The target was a WAPL domain-containing protein from Enterobacterales, possibly a single domain of it: MRDIYHAVVGSSDLLKNLSQEALTDYKNNCGDAASGIVFALTTLGCLSMEACDSDEYSDEECRRDMMGLSSALKHLPRLMQALDQNRENADYELKRRGATK

The starting design was an 84-residue minibinder: MSRRRRRRRDRDRDRRYEKLTKRFMKSAMKSLKVLAPIIPDQSDDDDDDEIESNLEAIIEILDIYDFVEKLIKKLIDILAKKKK

Predicted structure:
């Protein structure tokens, strides 16, 4: 998958077809997911900083885990940006609907 | 006394473990709910290549979440062994 951001944000036209309830759920889910990514990355940073200093964490394991972590660090912030953009788009659509009453 | 302190620290660590894992699993579920509309209903049609591409993105994202969860648990276990 080349660019997660475009896959996720490109679905914003679907927002116009969602019911009020579905759109509100979508907005809240986007916000919660984005917040969860920030929390996970912060947790990983704190834990890995201490774990890398441990004799219980072999160089081979650390290298292998760093390769997997690099993928998470490349893709999760991009996903978080897309989720936040979709949250804003959903919020804008909800406000537009209220103003169009 | 010393054993009593260790039990409290173990219990606090277990609570943090549970909170970290539960919070991360919630994040994964929330992402799935947002990604579900990308798997359209998709199969309507004709755009099987686009559906397959979106599915691959979702699978890759799920694999990343799985790795992150496992790594958090692994690092916590490593730190538990490192603590004197």
């Amino acid at each position: 998958m080349r660019d997660i951001y475009h896959a996720v944000v490109g679905s914003s036209d679907l927002l116009k077809n969602l019911s009020q309830e579905a759109l509100t759920d979508y907005k809240n889910n986007c916000g919660d997911a984005a917040s969860g990514i920030v929390f996970a990355l912060t947790t990983l940073g704190c834990l890995s900083m201490e774990a890398c200093d441990s004799d219980e964490y072999s160089d081979e394991e650390c290298r292998r885990d760093m390769m997997g972590l690099s993928s998470a660090l490349k893709h999760l912030p991009r996903l978080m940006q897309a989720l936040d953009q979709n949250r804003e788009n959903a919020d804008y659509e909800l406000k537009r609907r209220g103003a169009t009453k | 006394m010393s054993r009593r302190r260790r039990r409290r620290r173990d219990r606090d660590r277990d609570r943090r473990y549970e909170k970290l894992t539960k919070r991360f699993m919630k994040s994964a579920m929330k992402s799935l709910k947002v990604l579900a509309p990308i798997i359209p209903d998709q199969s309507d049609d004709d755009d099987d290549d686009e559906i397959e591409s979106n599915l691959e993105a979702i699978i890759e994202i799920l694999d990343i979440y799985d790795f992150v969860e496992k790594l958090i648990k692994k690092l916590i276990d490593i730190l538990a062994k490192k603590k004197k």

The site was mostly helical, with a nonpolar stretch around target Phe39, Ala40, Leu44 and Leu47 and acidic residues such as Asp32, Glu50, Glu61 and Asp65 nearby. Two binder helices lay against it. All structures and binding outcomes described here came from computer prediction and were not measured. Every mutation was made in the binder, and each mutant was built from, and compared with, the best design so far.

The first mutant combined p.Val68Ile and p.Ile72Val in the second helix. Val68 had rested on target Leu44, and Ile72 on target Thr43 and Leu44. The ranking was essentially unchanged. Ile68 added target Ala72, while Val72 exchanged Thr43 for Leu47. Moving one methyl group between neighbouring nonpolar positions probably left the overall fit similar.

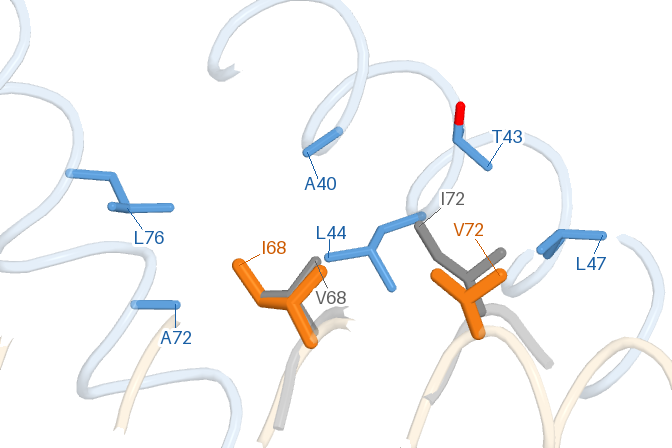
p.Val68Ile and p.Ile72Val near target Leu44, Leu47 and Ala72, with old side chains in gray, new ones in orange and target residues in blue. In every panel, a dashed line is a polar contact in that particular model; a bond that most other predictions lack is treated as absent in the text.

In the first helix, p.Leu20Asn and p.Lys30Ala came next. Leu20 had lain against target Phe39 and Thr43, while Lys30 touched target Ala33, hydrogen-bonded to Asn29 and formed a salt bridge with Asp32. The predicted effect was neutral. Asn20 hydrogen-bonded to Thr43, and Ala30 kept only simple contact with Asn29 and Ala33. A new salt bridge from binder Arg13 to target Glu50 may have offset the losses.

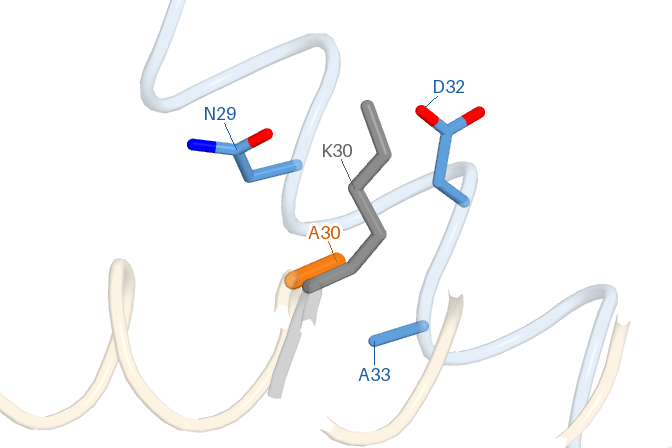
p.Lys30Ala beside target Asn29, Asp32 and Ala33.

Another mutant paired p.Ser27Gly with p.Ile72Met. Ser27 had touched target Gly36 and hydrogen-bonded to the backbone of Ala33, and Ile72 had sat on target Thr43 and Leu44. Binding was predicted to stay about level. Gly27 only grazed the target, whereas the longer Met72 also reached Ala40. Either both changes mattered little or they cancelled.

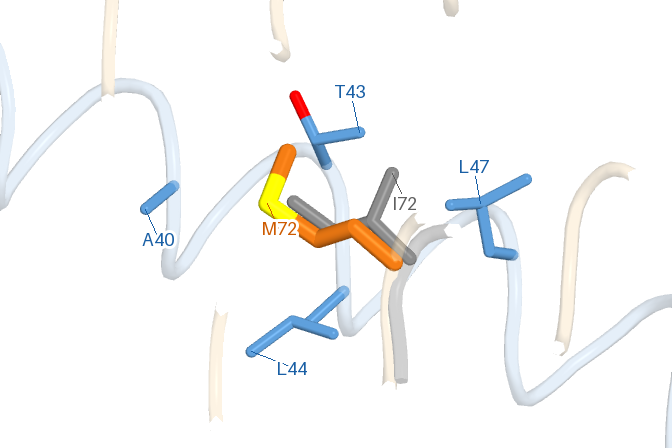
p.Ile72Met with target Ala40, Thr43, Leu44 and Leu47.

The mutations p.Phe24Leu and p.Glu56Asp replaced a first-helix ring lying on target Ala40 and a second-helix acid that brushed target Met1. This mutant ranked alongside the starting design. Leu24 settled against target Phe39 instead, and Asp56 had no lasting contact. One nonpolar contact seemed able to stand in for another.

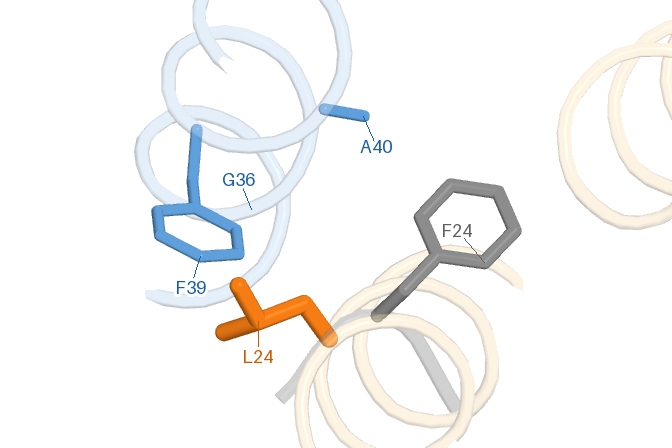
p.Phe24Leu near target Gly36, Phe39 and Ala40.

Near the end of the second helix came p.Leu79Ala and p.Ala80Lys. Binder Leu79 had covered target Leu47, Glu50 and Ala51, while Ala80 had no regular partner. No real change in binding was predicted. Ala79 retained only Glu50, Lys80 found no partner, and binder Lys82 lost its hydrogen bond to the Glu50 backbone. This end of the interface apparently tolerated thinner packing.

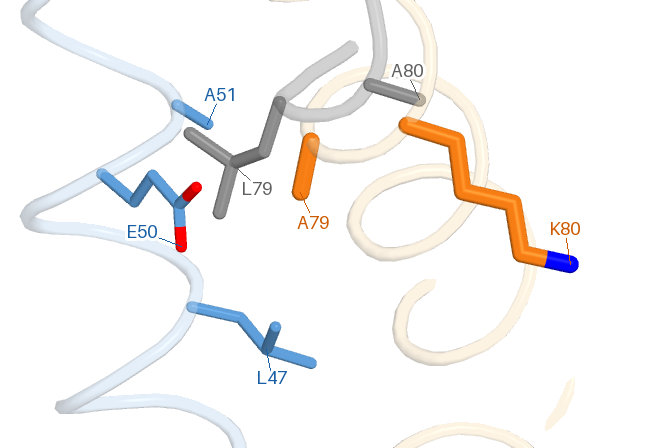
p.Leu79Ala and p.Ala80Lys near target Leu47, Glu50 and Ala51.

Two lysines were replaced in p.Lys30Arg and p.Lys82Asn. Lys30 had bonded to target Asn29 and Asp32. Lys82, in the binder's tail, had bonded to the backbone of target Glu50, formed a salt bridge with Asp53 and touched Ser54. The ranking held steady. Arg30 preserved the Asp32 salt bridge but not the Asn29 hydrogen bond, and Asn82 merely skimmed Ser54. Such polar links may be worth little when water competes for them.

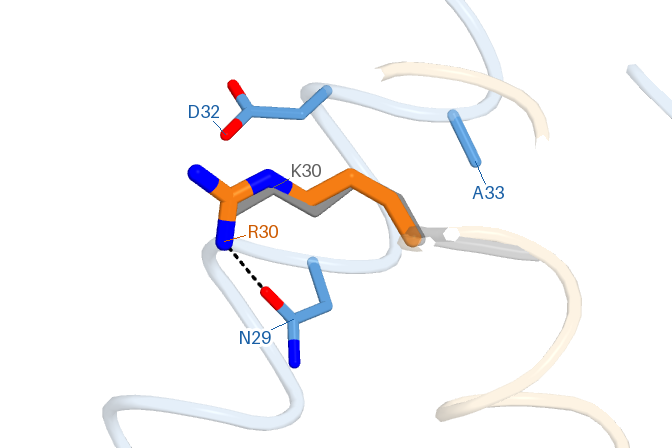
p.Lys30Arg beside target Asn29, Asp32 and Ala33.

The mutation p.Leu79Ala returned with p.Ser53Asp, also in the second helix. Binder Leu79 had contacted target Leu47, Glu50 and Ala51, and Ser53 had scarcely reached target Met1. The predicted effect was negligible. Asp53 on the binder came only lightly against target Arg2, and Ala79 again kept just Glu50, further suggesting that this leucine was dispensable.

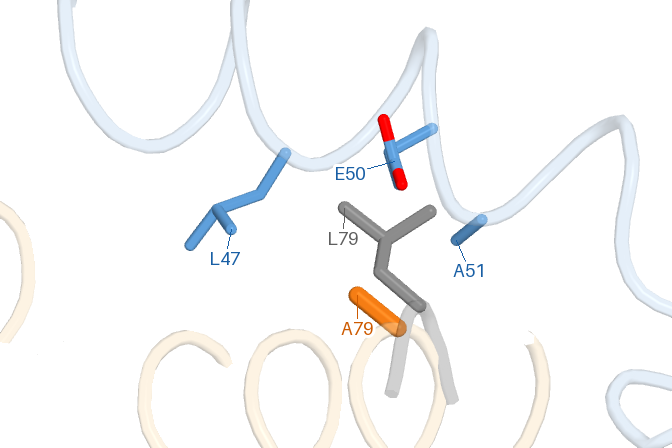
p.Leu79Ala with target Leu47, Glu50 and Ala51.

Next were p.Asp45Glu, at a loop position without stable target contact, and p.Lys74Glu, at a second-helix lysine that formed salt bridges with target Glu61 and Asp65. The mutant was expected to bind about as well as before. Glu45 stayed free. Glu74 sat close to both acids, which should repel it, but gained a salt bridge with target Arg64 that may have compensated.

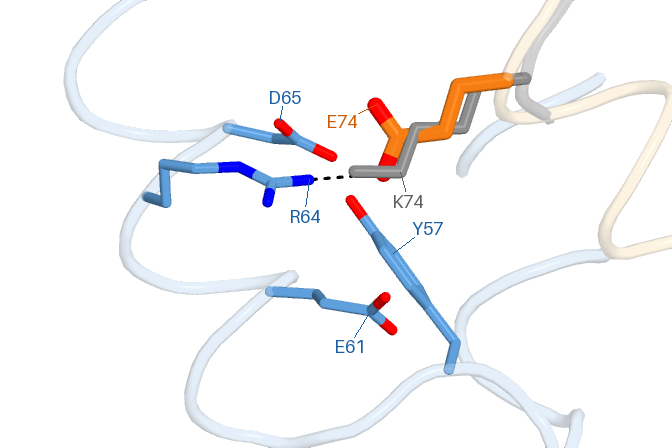
p.Lys74Glu among target Tyr57, Glu61, Arg64 and Asp65.

Two first-helix serines were changed by p.Ser27Phe and p.Ser31Ile. Ser27 had met target Gly36 and the Ala33 backbone, and Ser31 had faintly touched target Ala33 and Leu83. The predicted effect was positive, making this the best design so far. Phe27 spread across target Ser35, Gly36 and Phe39, and Ile31 rested on Ala33. Binder Tyr65 also moved from target Leu79 to Gly36 and Ala40. Glycine leaves room on a helix surface that a ring can fill, so burying more nonpolar area was a plausible cause, though the two mutations were not tested apart.

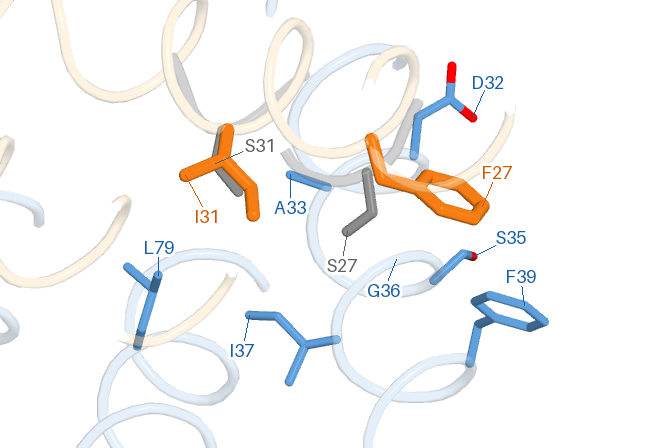
p.Ser27Phe and p.Ser31Ile near target Ala33, Ser35, Gly36 and Phe39.

On that background came p.Arg23Lys and p.Pro37Val, both in the first helix. Arg23 had leaned on target Phe39, and Pro37 had hardly reached target Leu14 and Tyr26. The mutant ranked higher, and both changes were kept. Lys23 still touched Phe39, while Val37 nestled against target Leu14, Leu18 and Tyr26. Nearby, binder Ile38 reached Tyr26 and Asp41 reached target Ser11 and Leu14, although Tyr65 lost its recent contacts. Valine supplies the backbone hydrogen-bond donor that proline lacks, so a more regular helix may have helped alongside the packing. A contribution from Lys23 could not be excluded.

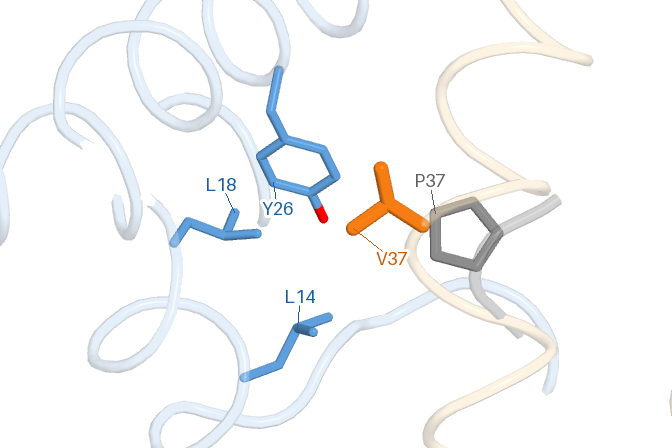
p.Pro37Val with target Leu14, Leu18 and Tyr26.

The following mutant carried p.Asp41Met and p.Leu79Tyr. Asp41, in the first helix, had hydrogen-bonded to target Ser11 and touched Leu14, and binder Leu79 had rested on target Glu50 and Ala51. Predicted binding hardly moved. Met41 met target Leu14, Leu15 and Leu18, but binder Val37 lost Leu14, and Tyr79 kept only Glu50. The methionine may have redistributed packing more than it added any.

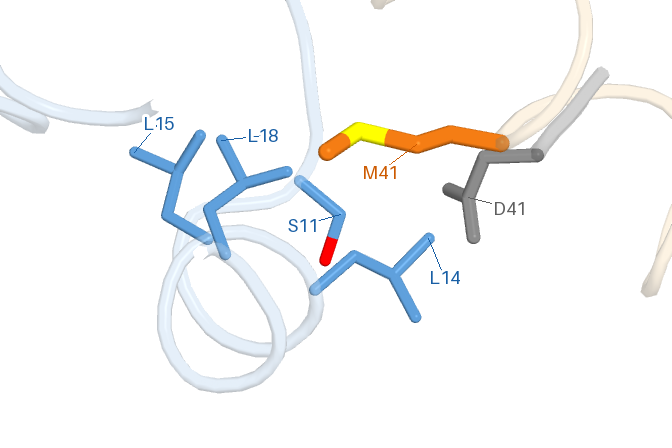
p.Asp41Met near target Ser11, Leu14, Leu15 and Leu18.

In the second helix, p.Asn54Glu was combined with p.Lys74Gln. Asn54 had hydrogen-bonded to target Arg2 and touched Ala7, and Lys74 had paired with target Glu61 and Asp65. The combination was predicted to impair binding and was dropped. Glu54 kept Ala7 but lost the Arg2 bond, Gln74 made a hydrogen bond to Asp65 in place of the salt bridges, and binder Ile38 left target Tyr26. Since Glu74 had been tolerated earlier, losing the lysine was not a sufficient explanation. Position 54 may have mattered, or glutamine may have suffered for lacking a compensating salt bridge to Arg64.

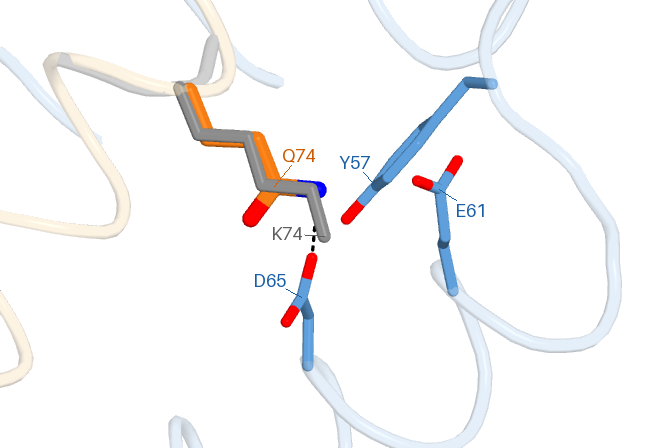
p.Lys74Gln beside target Tyr57, Glu61 and Asp65.

The same helix then received p.Ile58Val and p.Ile72Met. Ile58 had loosely approached target Ile4, Ala7 and Val8, and Ile72 still sat on target Thr43 and Leu44. This mutant ranked neither higher nor lower. Val58 remained marginal and Met72 added target Leu47, while binder Phe24 lost target Ala40 and Val34 lost target Leu83. Gains and losses perhaps balanced.

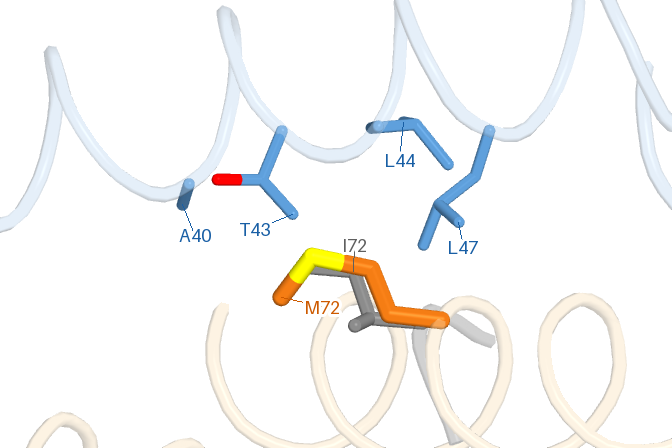
p.Ile72Met with target Ala40, Thr43, Leu44 and Leu47.

With p.Ile31Met and p.Phe67Ala, one residue in each helix changed. Ile31 by now only brushed target Ala33 and Leu79, and Phe67 lay on target Gly68. The predicted effect was again neutral. Met31 engaged target Ala33, Leu79 and Leu83, whereas Ala67 lost touch with the target. Removing the ring could have masked a benefit at position 31.

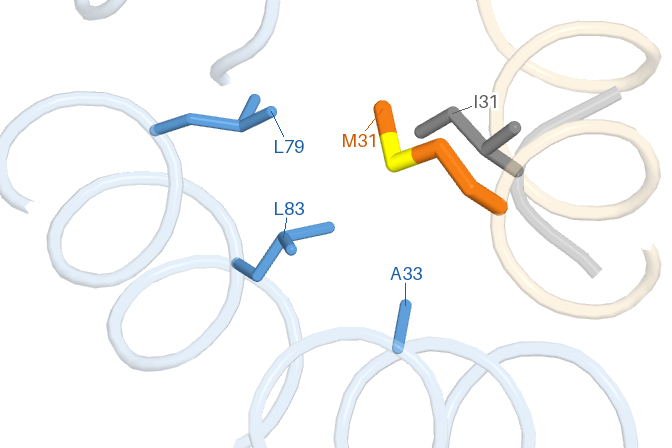
p.Ile31Met near target Ala33, Leu79 and Leu83.

Another pairing was p.Ile31Leu with p.Ile72Met, replacing the isoleucine loosely held by target Ala33 and Leu79 and the one on target Thr43 and Leu44. The result was expected to be a stronger binder and became the best design so far. Leu31 fitted against target Leu79 and Leu83, Met72 extended to target Ala40, and binder Tyr65 gained target Leu76 and Leu79. Leucine branches farther from the backbone than isoleucine, which may have suited this patch. Met72 had brought no gain in two earlier pairings, which pointed toward Leu31 or the combination without settling the matter.

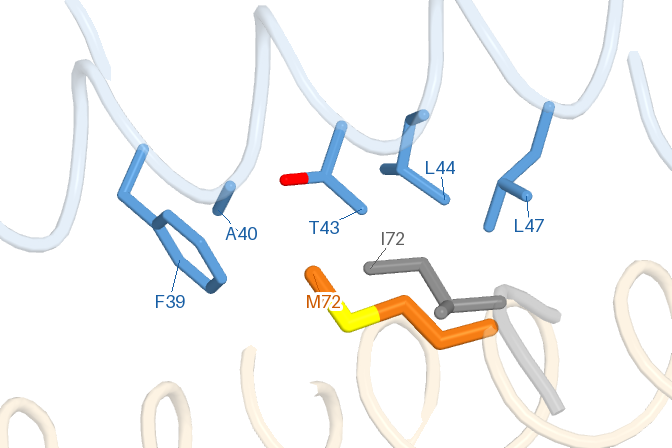
p.Ile72Met among target Phe39, Ala40, Thr43, Leu44 and Leu47.

The mutations p.Asp10Leu and p.Lys82Met followed. Asp10, early in the first helix, had no consistent target partner, while Lys82 hydrogen-bonded to the backbone of target Glu50 and touched Asp53 and Ser54. The ranking stayed much the same, so neither was kept. Leu10 remained unengaged, and Met82 held Asp53 and Ser54 without the hydrogen bond, which again seemed to count for little.

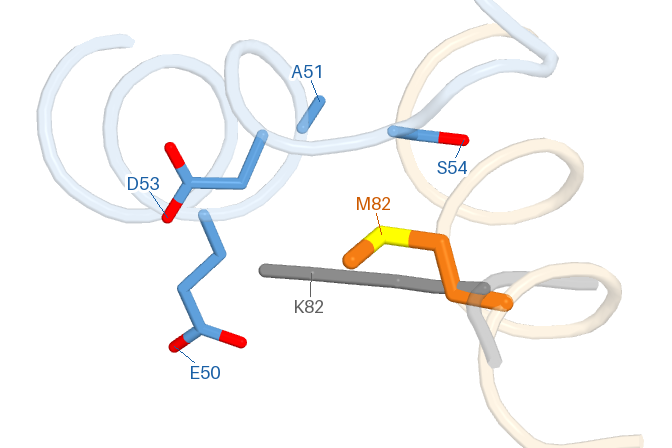
p.Lys82Met beside target Glu50, Ala51, Asp53 and Ser54.

The best design overall carried p.Arg23Lys, p.Ser27Phe, p.Ser31Leu, p.Pro37Val and p.Ile72Met. It ranked far higher than the starting design, and its interface was predicted with confidence.

Its sequence was: MSRRRRRRRDRDRDRRYEKLTKKFMKFAMKLLKVLAVIIPDQSDDDDDDEIESNLEAIIEILDIYDFVEKLMKKLIDILAKKKK

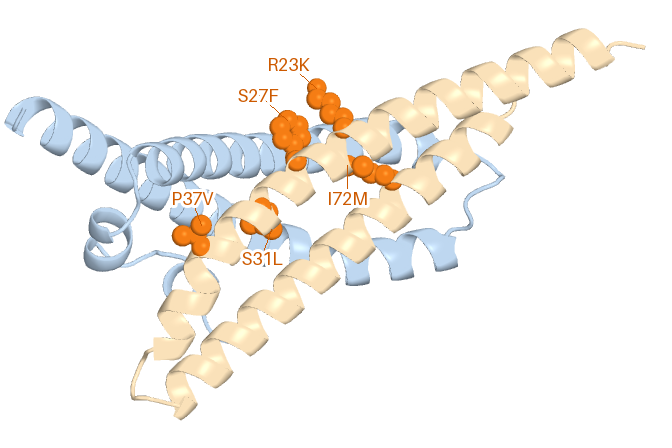
The whole final complex, with the target in pale blue, the binder in pale orange and side chains that differ from the start as orange spheres.

For this target, the predictions favored fuller nonpolar packing along the binder's first helix, although each gain came from a pair of mutations. They favored an aromatic ring at 27 over target Gly36 and Phe39, leucine at 31 against target Leu79 and Leu83, and valine in place of proline at 37 against target Leu14, Leu18 and Tyr26. In the second helix, nonpolar side chains at binder positions 61, 64, 68, 71, 72 and 75 carried much of the modelled interface, including the surface around target Leu44, Leu47 and Leu76. Of these, only 68 and 72 were varied, and both accepted other nonpolar residues.

The predictions were more permissive at binder positions 30, 79 and 82, and showed no reward for mutants altering residues away from the target. The change to avoid was replacing binder Asn54 and Lys74 together with glutamate and glutamine. Keeping asparagine near target Ala7 and lysine facing target Glu61 and Asp65 was the safer predicted choice.